Scientist: The site on the bacterial chemotaxis protein CheW-2 is mostly strands and loops, with hydrophobic side chains lying among charged ones. How can a 68-residue minibinder suit both kinds of chemistry?

The target sequence is: MTLEKSSQNSSEVELLSFRLAEEEYSVDIMSVREIRGWTRATPLPHAPMHVRGVINLRGTVLPVVDLSVRLGMEPVVGDARNVIIVVQVGSQTAGLLVNAVSDILALPRTELQPPPELAADCAHSFIEALTIVDGRMIRVLDLSAVLPDENAEAA

The starting binder is: GPYEEYEVPFKNLKKAFKIWKEFFNELPDDEPDVVAYMILDGDVSHVGIIFKNKKDLKKFKKFLKKLQ

Here is the predicted structure of the unmutated complex.
């Protein structure tokens, strides 16, 4: 039978890649709970600019993060083919709105490179690694940086 | 809560993802709540494509025949 925590095998990582505008990004597949078509989020008063609103996912209310805005880009333009990637990091669950999903990639960890010299201390950096697959640069997101952890609640 | 929906389970994540993505892209631009979606189960992969009603399941079965 499979060994426990195969997702924590130090030799490989599995990534869900997706597009924001013309750029390719990815997240660790083990953080992904579901992938679904875009649905209109209910706006929240006083929410941060990167929070489009909330959706009701089978009785659970969760925020929808416009990932382009979160990364300092222009908002995702509404399109019926836009996708919400539902992720969980620690106790936080959120939907990440992206332009389109691309692929699920399995890569040796040796193919992951640190981001350019700004990576060492990046409170505002959301990129934890880069990789090149078939000539395409794919940016691996640090989901803990994208989604504030539990310690950011009231403080 | 209880959902009375129709799951098509898959054992291969990459295959399920490809099929879901192709089917999703063939759906009309209408209401999103009739759109199929894929569920993953954290650090133990459990993959299925979920439909809320038999109408959408029938559309999916038709789509699968076209892939043959």
């Amino acid at each position: 039978m499979t060994l426990e925590k195969s997702s924590q095998n130090s030799s490989e990582v599995e990534l869900l890649s997706f597009r924001l505008a013309e750029e390719e990004y990815s997240v660790d597949i083990m953080s992904v709970r579901e992938i679904r078509g875009w649905t209109r989020a209910t706006p929240l008063p006083h929410a941060p600019m990167h929070v489009r609103g909330v959706i009701n996912l089978r009785g659970t209310v969760l925020p929808v993060v416009d990932l382009s805005v979160r990364l300092g880009m222009e908002p995702v333009v509404g399109d019926a083919r836009n996708v919400i990637i539902v992720v969980q990091v620690g106790s936080q669950t959120a939907g990440l709105l992206v332009n389109a999903v691309s692929d699920i990639l399995a890569l040796p960890r040796t193919e992951l490179q640190p981001p350019p010299e700004l990576a060492a201390d990046c409170a505002h950096s959301f990129i934890e690694a880069l990789t090149i697959v078939d000539g395409r640069m794919i940016r691996v997101l640090d989901l803990s940086a994208v989604l504030p952890d539990e310690n950011a609640e009231a403080a | 809560g209880p959902y009375e929906e129709y799951e098509v389970p898959f054992k291969n994540l990459k295959k399920a993802f490809k099929i879901w993505k192709e089917f999703f892209n063939e759906l009309p631009d209408d209401e999103p709540d009739v759109v199929a979606y894929m569920i993953l189960d954290g650090d133990v992969s459990h993959v299925g494509i979920i439909f809320k009603n038999k109408k959408d399941l029938k559309k999916f079965k038709k789509f699968l025949k076209k892939l043959q």

Colleague: We can compare mutants, each built on the best design so far. All structures and binding effects here are predicted from modelled interfaces, not measured.

Scientist: What does Phe24Ile do in the binder's first helix?

Colleague: Phe24 rests against target Gly37, Arg81 and Val83. With isoleucine, predicted affinity rises, and this becomes the best design so far. Ile24 only grazes Gly37, so the benefit may arise elsewhere: binder Lys14 gains a salt bridge to target Asp103, and binder Asp29 and Ala36 gain backbone hydrogen bonds to target Ala80 and Gly37, respectively.

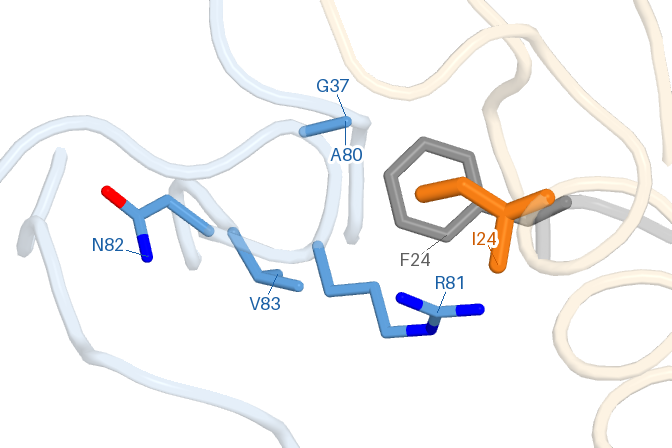
Phe24Ile is shown with the old side chain gray, the new one orange, and target residues including Gly37, Arg81 and Val83 blue. The close-ups each come from a single predicted structure, whose polar contacts are dashed; the discussion ignores those that don't recur across predictions.

Scientist: What about Phe17Arg, Lys21Tyr and Asp29Leu together?

Colleague: In the helix, Phe17 covers target Ile35 and Val101 through Ile104, while Lys21 hydrogen-bonds to the Val101 and Ser102 backbone. Binder loop residue Asp29 pairs with target Arg81. Predicted affinity falls sharply. Arg17 forms a salt bridge with target Asp103 but leaves Ile35 and Val101, Tyr21 keeps the Ser102 bond, and Leu29 leans on Arg81. Lost hydrophobic cover is a plausible cause, though no substitution is isolated.

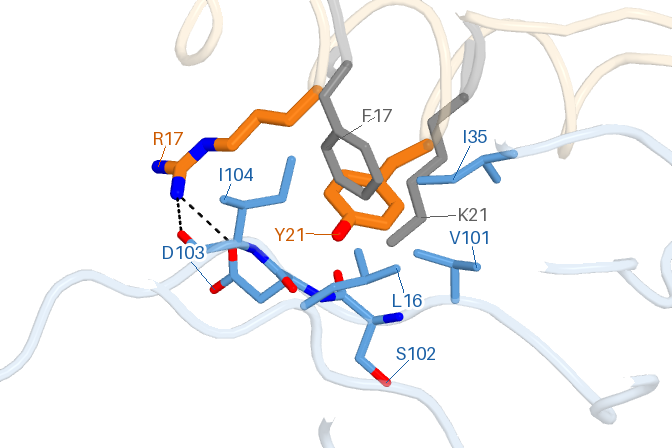
Phe17Arg and Lys21Tyr appear with target Leu16, Ile35 and Val101 through Ile104.

Scientist: And Ile24Phe with Met38Leu and Ser45Phe?

Colleague: Ile24 skims target Gly37, Met38 in the binder's second strand pairs its backbone with target Ile35, and Ser45 in the third has no lasting contact. The mutant is computed to be unfavorable. Phe24 regains its contacts and Phe45 finds none, but the binder shifts: Leu38 pairs with target Arg33, and Ala36 trades target Gly37 for Ile35. This altered strand pairing may fit less well.

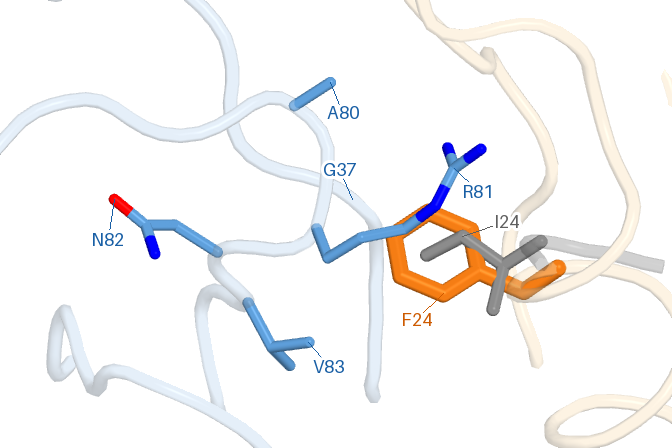
Ile24Phe is drawn beside target Gly37, Arg81 and Val83.

Scientist: How do Pro28Ile, Glu31Lys and Ala36Pro fare?

Colleague: In the binder's loop, Pro28 brushes target Ala80 and Glu31 forms a salt bridge with target Arg40. Ala36 bonds to the target's Gly37 backbone. Predicted affinity decreases greatly. Ile28 settles against Ala80, but Lys31 and Pro36 hold no steady contact. Proline has no amide hydrogen to donate and lysine reverses the charge, so either could contribute.

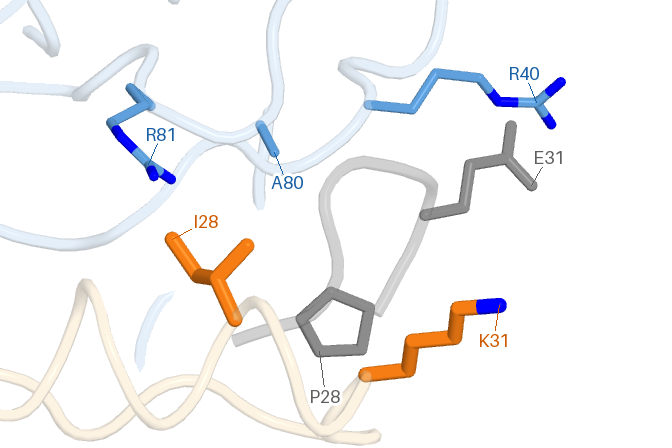
Pro28Ile and Glu31Lys are shown with target Arg40, Ala80 and Arg81.

Scientist: Take Ala36His, Ile39Trp and Ile50Asp, all in the binder's strands.

Colleague: Ala36 pairs with target Gly37, Ile39 lies against target Glu34, and Ile50 just reaches target Arg36. The combination is predicted to be very harmful. No reliable bound arrangement emerges, so contacts cannot explain it. Added bulk or the new charge might disturb the binder's sheet.

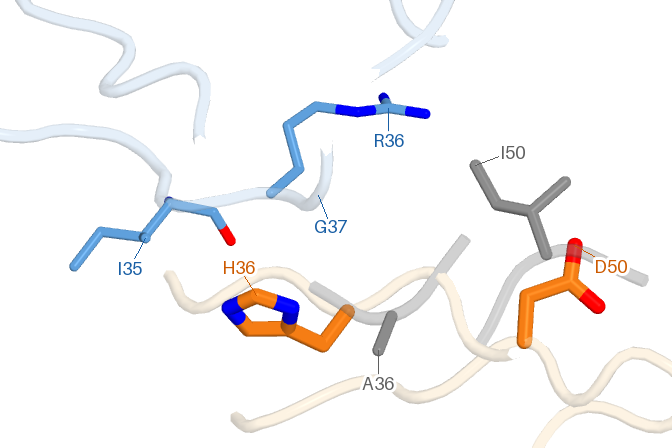
Ala36His and Ile50Asp appear with target Ile35, Arg36 and Gly37.

Scientist: What happens with Trp20Asn, Tyr37Phe and Met38Leu?

Colleague: From the helix, Trp20 spans target Ile35, Arg36, Val83 and Val101. From the strand, Tyr37 meets target Glu34, Arg36 and Arg58, and Met38 pairs with Ile35. Predicted affinity falls steeply, and the binder cannot be placed with confidence. Losing the broad tryptophan ring is a reasonable suspect, although the substitutions come together.

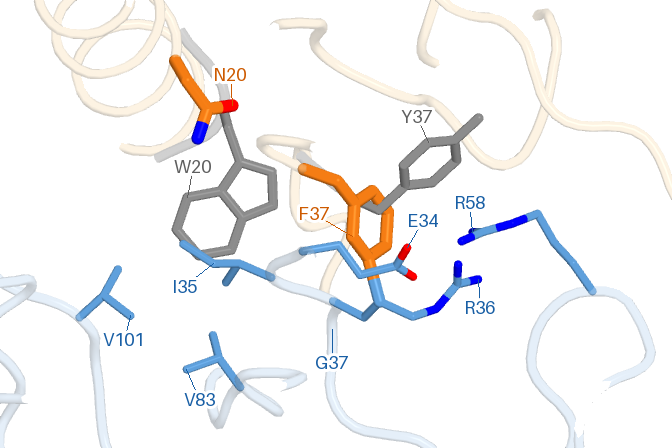
Tyr37Phe and Trp20Asn are drawn with target Glu34, Ile35, Arg36, Arg58 and Val101.

Scientist: And Tyr37Trp alone?

Colleague: Tyr37 lies among target Glu34, Arg36 and Arg58. The substitution is computed to be strongly unfavorable. Trp37 contacts target Ile35 instead, and binder Lys14 loses its salt bridge. The larger ring probably cannot fit where tyrosine sits.

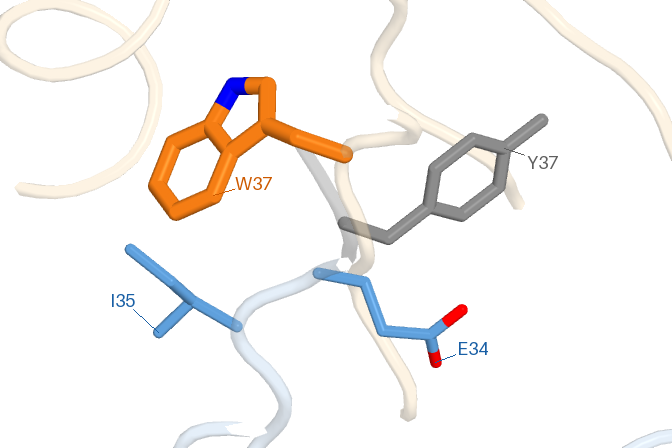
Tyr37Trp is shown near target Glu34 and Ile35, with the old binder overlaid on the new pose.

Scientist: What does Met38Leu do by itself?

Colleague: Met38 holds target Ile35 through a backbone hydrogen bond. Leucine is predicted to be harmless, but brings no clear gain and is not kept. It preserves the bond and adds packing against Ile35, suggesting that either hydrophobic side chain suits this spot.

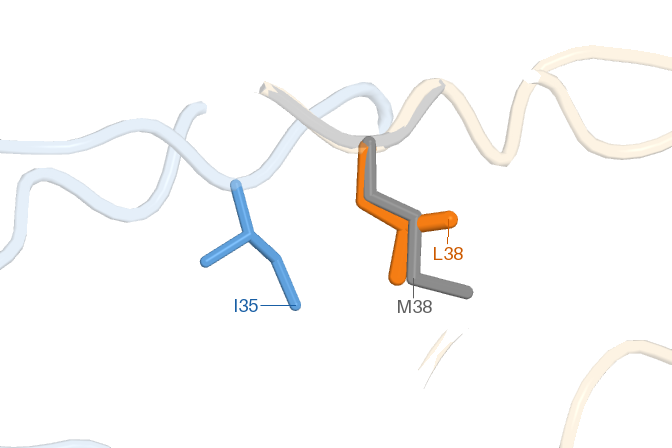
Met38Leu appears beside target Ile35.

Scientist: And Met38His?

Colleague: Starting from the same bond between Met38 and target Ile35, predicted affinity decreases sharply. His38 loses that bond and merely grazes target Arg33. The binder moves, and its Ala36 no longer pairs with target Gly37. A polar ring here seems to unsettle the strand pairing.

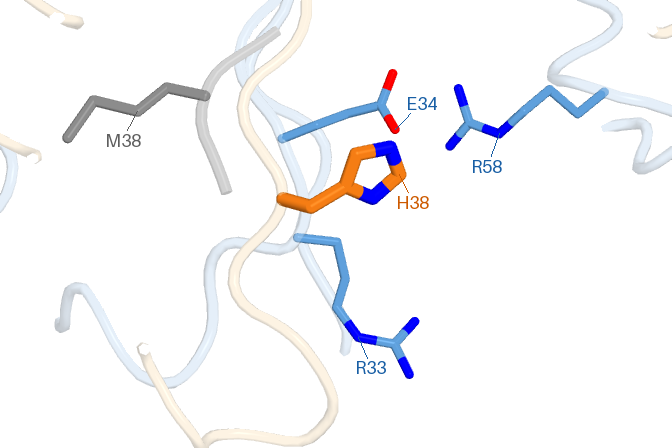
Met38His is shown with target Arg33, Glu34 and Arg58, the old binder superimposed on the new pose.

Scientist: How about Val35Leu, earlier in that binder strand?

Colleague: Val35 sits against target Arg36. Predicted affinity is essentially unchanged, and valine stays. Leu35 makes the same contact, so there appears to be room for a slightly longer hydrophobic group.

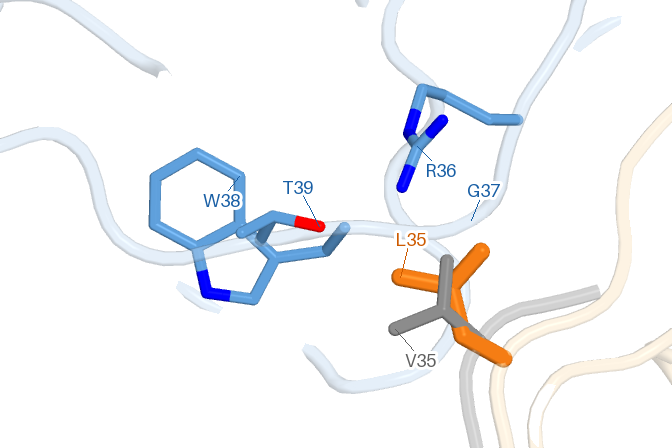
Val35Leu is drawn with target Arg36 through Thr39.

Scientist: Suppose Val35Asp comes with Ala36Met and Ile39Tyr.

Colleague: The original residues meet target Arg36, Gly37 and Glu34, respectively. This mutant is computed to be highly unfavorable. Asp35 gains a salt bridge to Arg36, and Met36 and Tyr39 keep their partners, but binder Trp20 loses contact with that arginine. The charge pair may not repay the lost packing, though the contacts do not clearly explain so large an effect.

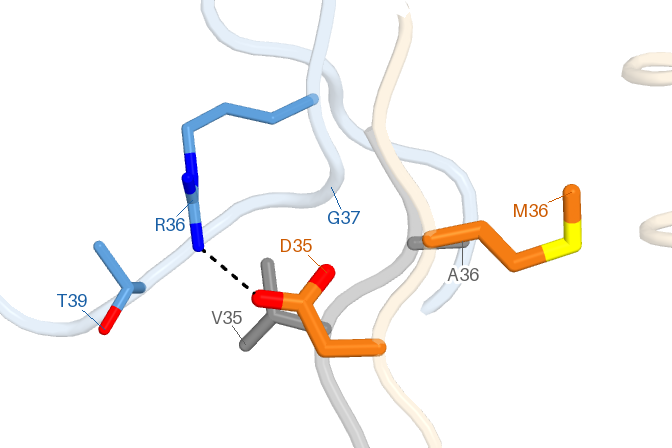
Val35Asp and Ala36Met appear with target Arg36, Gly37 and Thr39.

Scientist: What follows from Trp20Ser?

Colleague: Trp20 covers target Ile35, Arg36, Val83 and Val101. Serine is predicted to be very harmful. It makes no lasting contact, and the binder slips into a different strand pairing. The large ring likely both buries this mostly hydrophobic patch and helps position the binder.

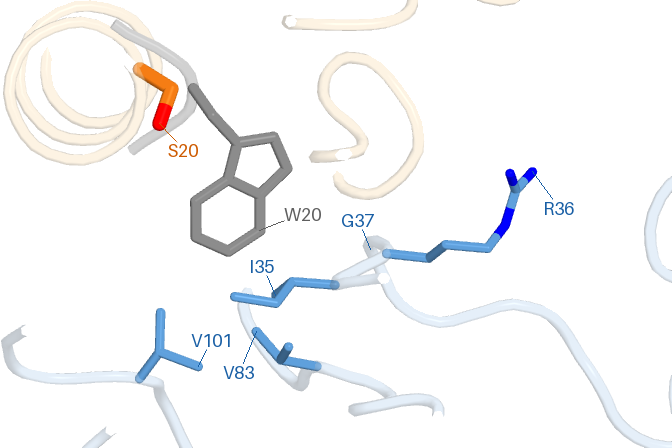
Trp20Ser is shown with target Ile35, Arg36, Val83 and Val101.

Scientist: And Glu5Asp, Lys21Arg and Leu40Met?

Colleague: Glu5, in the binder's first strand, forms a salt bridge with target Arg58, and Lys21 bonds to target Val101 and Ser102. Leu40, in the second strand, touches target Ile29 and Val32 through Ile35, pairing its backbone with Arg33. Predicted affinity holds about level, and none is carried forward. The salt bridge and the Ser102 and Arg33 bonds survive, while Met40 packing narrows to Val32 and Ile35. Conserved chemistry probably accounts for the tolerance.

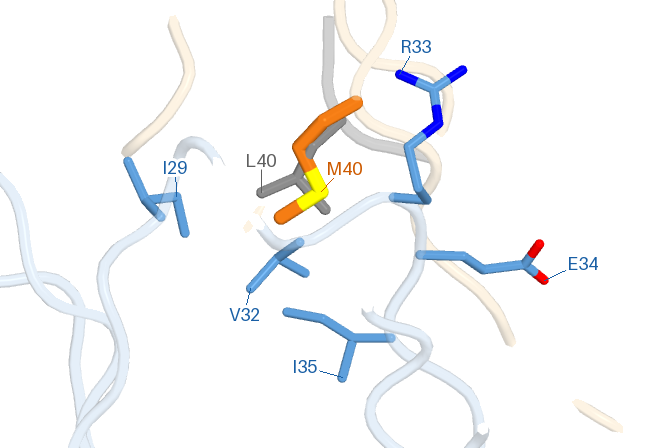
Leu40Met is drawn with target Ile29 and Val32 through Ile35.

Scientist: What about Phe17Lys?

Colleague: Phe17 lies across target Ile35 and Val101 through Ile104. With lysine, predicted affinity falls greatly, and no dependable pose is found. A flexible, charged chain presumably cannot replace a flat, nonpolar ring on this surface, which also fits the Phe17Arg mutant.

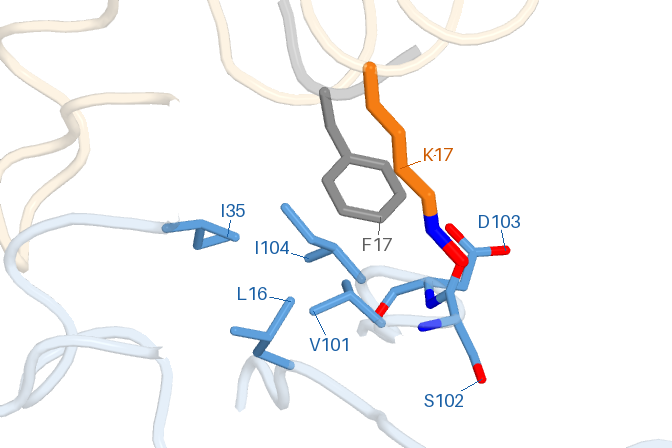
Phe17Lys appears with target Leu16, Ile35 and Val101 through Ile104.

Scientist: How does Asp29Met do in the binder's loop?

Colleague: Asp29 has a backbone bond to target Ala80 and a salt bridge to Arg81. The substitution is computed to be neutral and is not kept. Met29 rests against both residues instead, so packing may compensate, or those polar contacts may matter little.

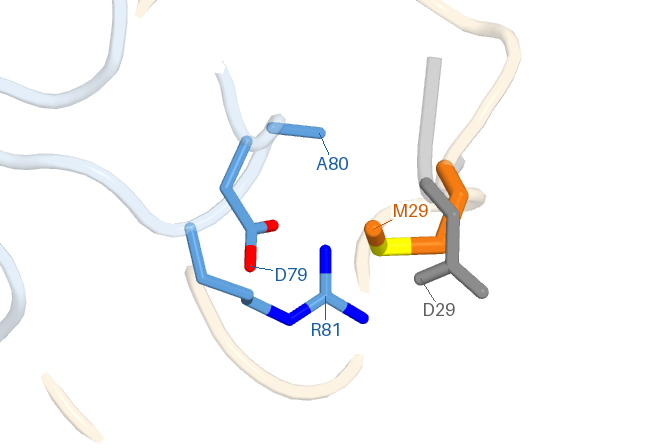
Asp29Met is shown beside target Asp79, Ala80 and Arg81.

Scientist: What about Ile24His, Tyr37Phe and Met38Leu?

Colleague: Ile24 brushes target Gly37, Tyr37 meets target Glu34, Arg36 and Arg58, and Met38 pairs with target Ile35. Predicted affinity increases, making this the best design so far. His24 hydrogen-bonds to the target's Arg81 backbone and nestles against Arg81 and Val83. Phe37 keeps the Arg36 contact, and Leu38 both bonds to and lies against Ile35. Histidine's mix of packing and hydrogen bonding may help, and Met38Leu alone is neutral, but the credit cannot be separated.

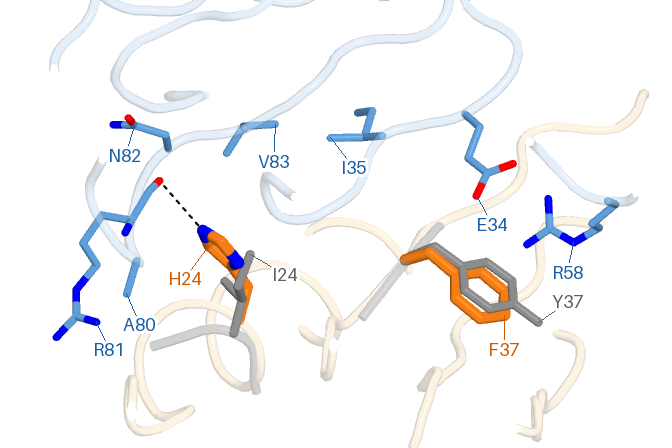
Tyr37Phe and Ile24His are drawn with target Glu34, Ile35, Arg58, Arg81 and Val83.

Scientist: And Phe17Gly, Lys21Arg and Val35Ala on that design?

Colleague: Phe17 now covers target Leu16 as well as Ile35 and Val101 through Ile104. Lys21 bonds to target Ser102, and Val35 touches target Arg36, Gly37 and Thr39. The mutant is predicted to be severely harmful, with no trustworthy placement. Glycine removes the ring and may weaken the helix, though the other substitutions could contribute.

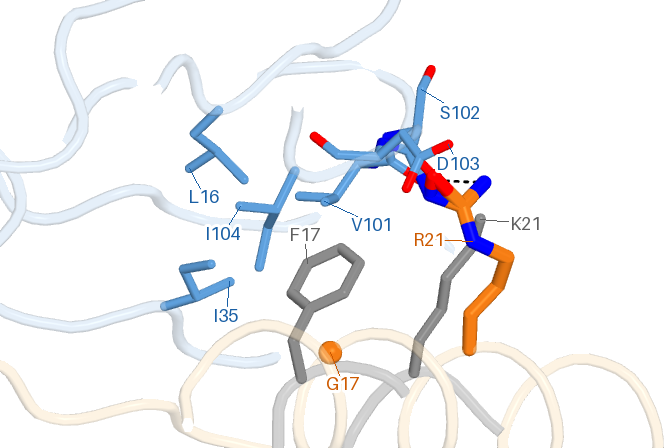
Phe17Gly and Lys21Arg appear with target Leu16, Ile35 and Val101 through Ile104.

Scientist: What does Leu40Ile do?

Colleague: Leu40 touches target Ile29, Val32 and Arg33, with a backbone bond to Arg33. Predicted affinity stays about the same, so leucine remains. Ile40 retains the bond and the Ile29 and Val32 contacts, which is probably enough.

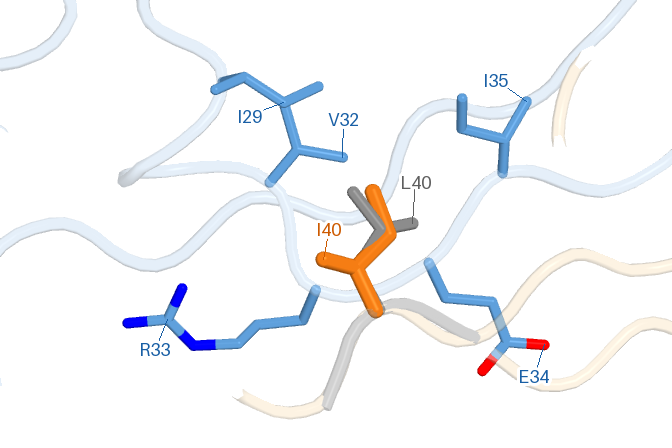
Leu40Ile is shown with target Ile29 and Val32 through Ile35.

Scientist: Which design is best overall?

Colleague: The one carrying Phe24His, Tyr37Phe and Met38Leu relative to the start. Its predicted affinity is far higher than the starting binder's, and its interface is modelled with confidence.

Its sequence is: GPYEEYEVPFKNLKKAFKIWKEFHNELPDDEPDVVAFLILDGDVSHVGIIFKNKKDLKKFKKFLKKLQ

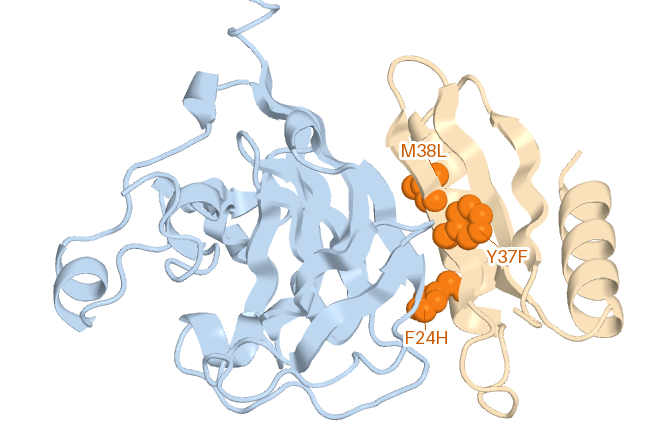
The final complex has the target in pale blue and the binder in pale orange, with side chains that differ from the start as orange spheres.

Scientist: So what does this target want from a binder?

Colleague: The predictions favor a helix with large aromatic side chains, Phe17 and Trp20, over the hydrophobic patch around target Ile35 and Val101. At its rim, binder Lys14 pairs with target Asp103, and Lys21 and His24 hydrogen-bond to the target backbone.

They also favor a strand whose positions 36, 38 and 40 pair with the backbones of target Gly37, Ile35 and Arg33. On that binder strand, the models accept valine or leucine at 35, alanine at 36, tyrosine or phenylalanine at 37, methionine or leucine at 38, and leucine, isoleucine or methionine at 40. Binder loop position 29 need not be charged.

The predictions argue against charge at binder position 17, small polar residues at 20, tryptophan at 37 and histidine at 38. Glycine at 17, aspartate at 35 and proline at 36 are also suspect, though seen only in combinations. A new salt bridge is not expected to make up for lost hydrophobic cover.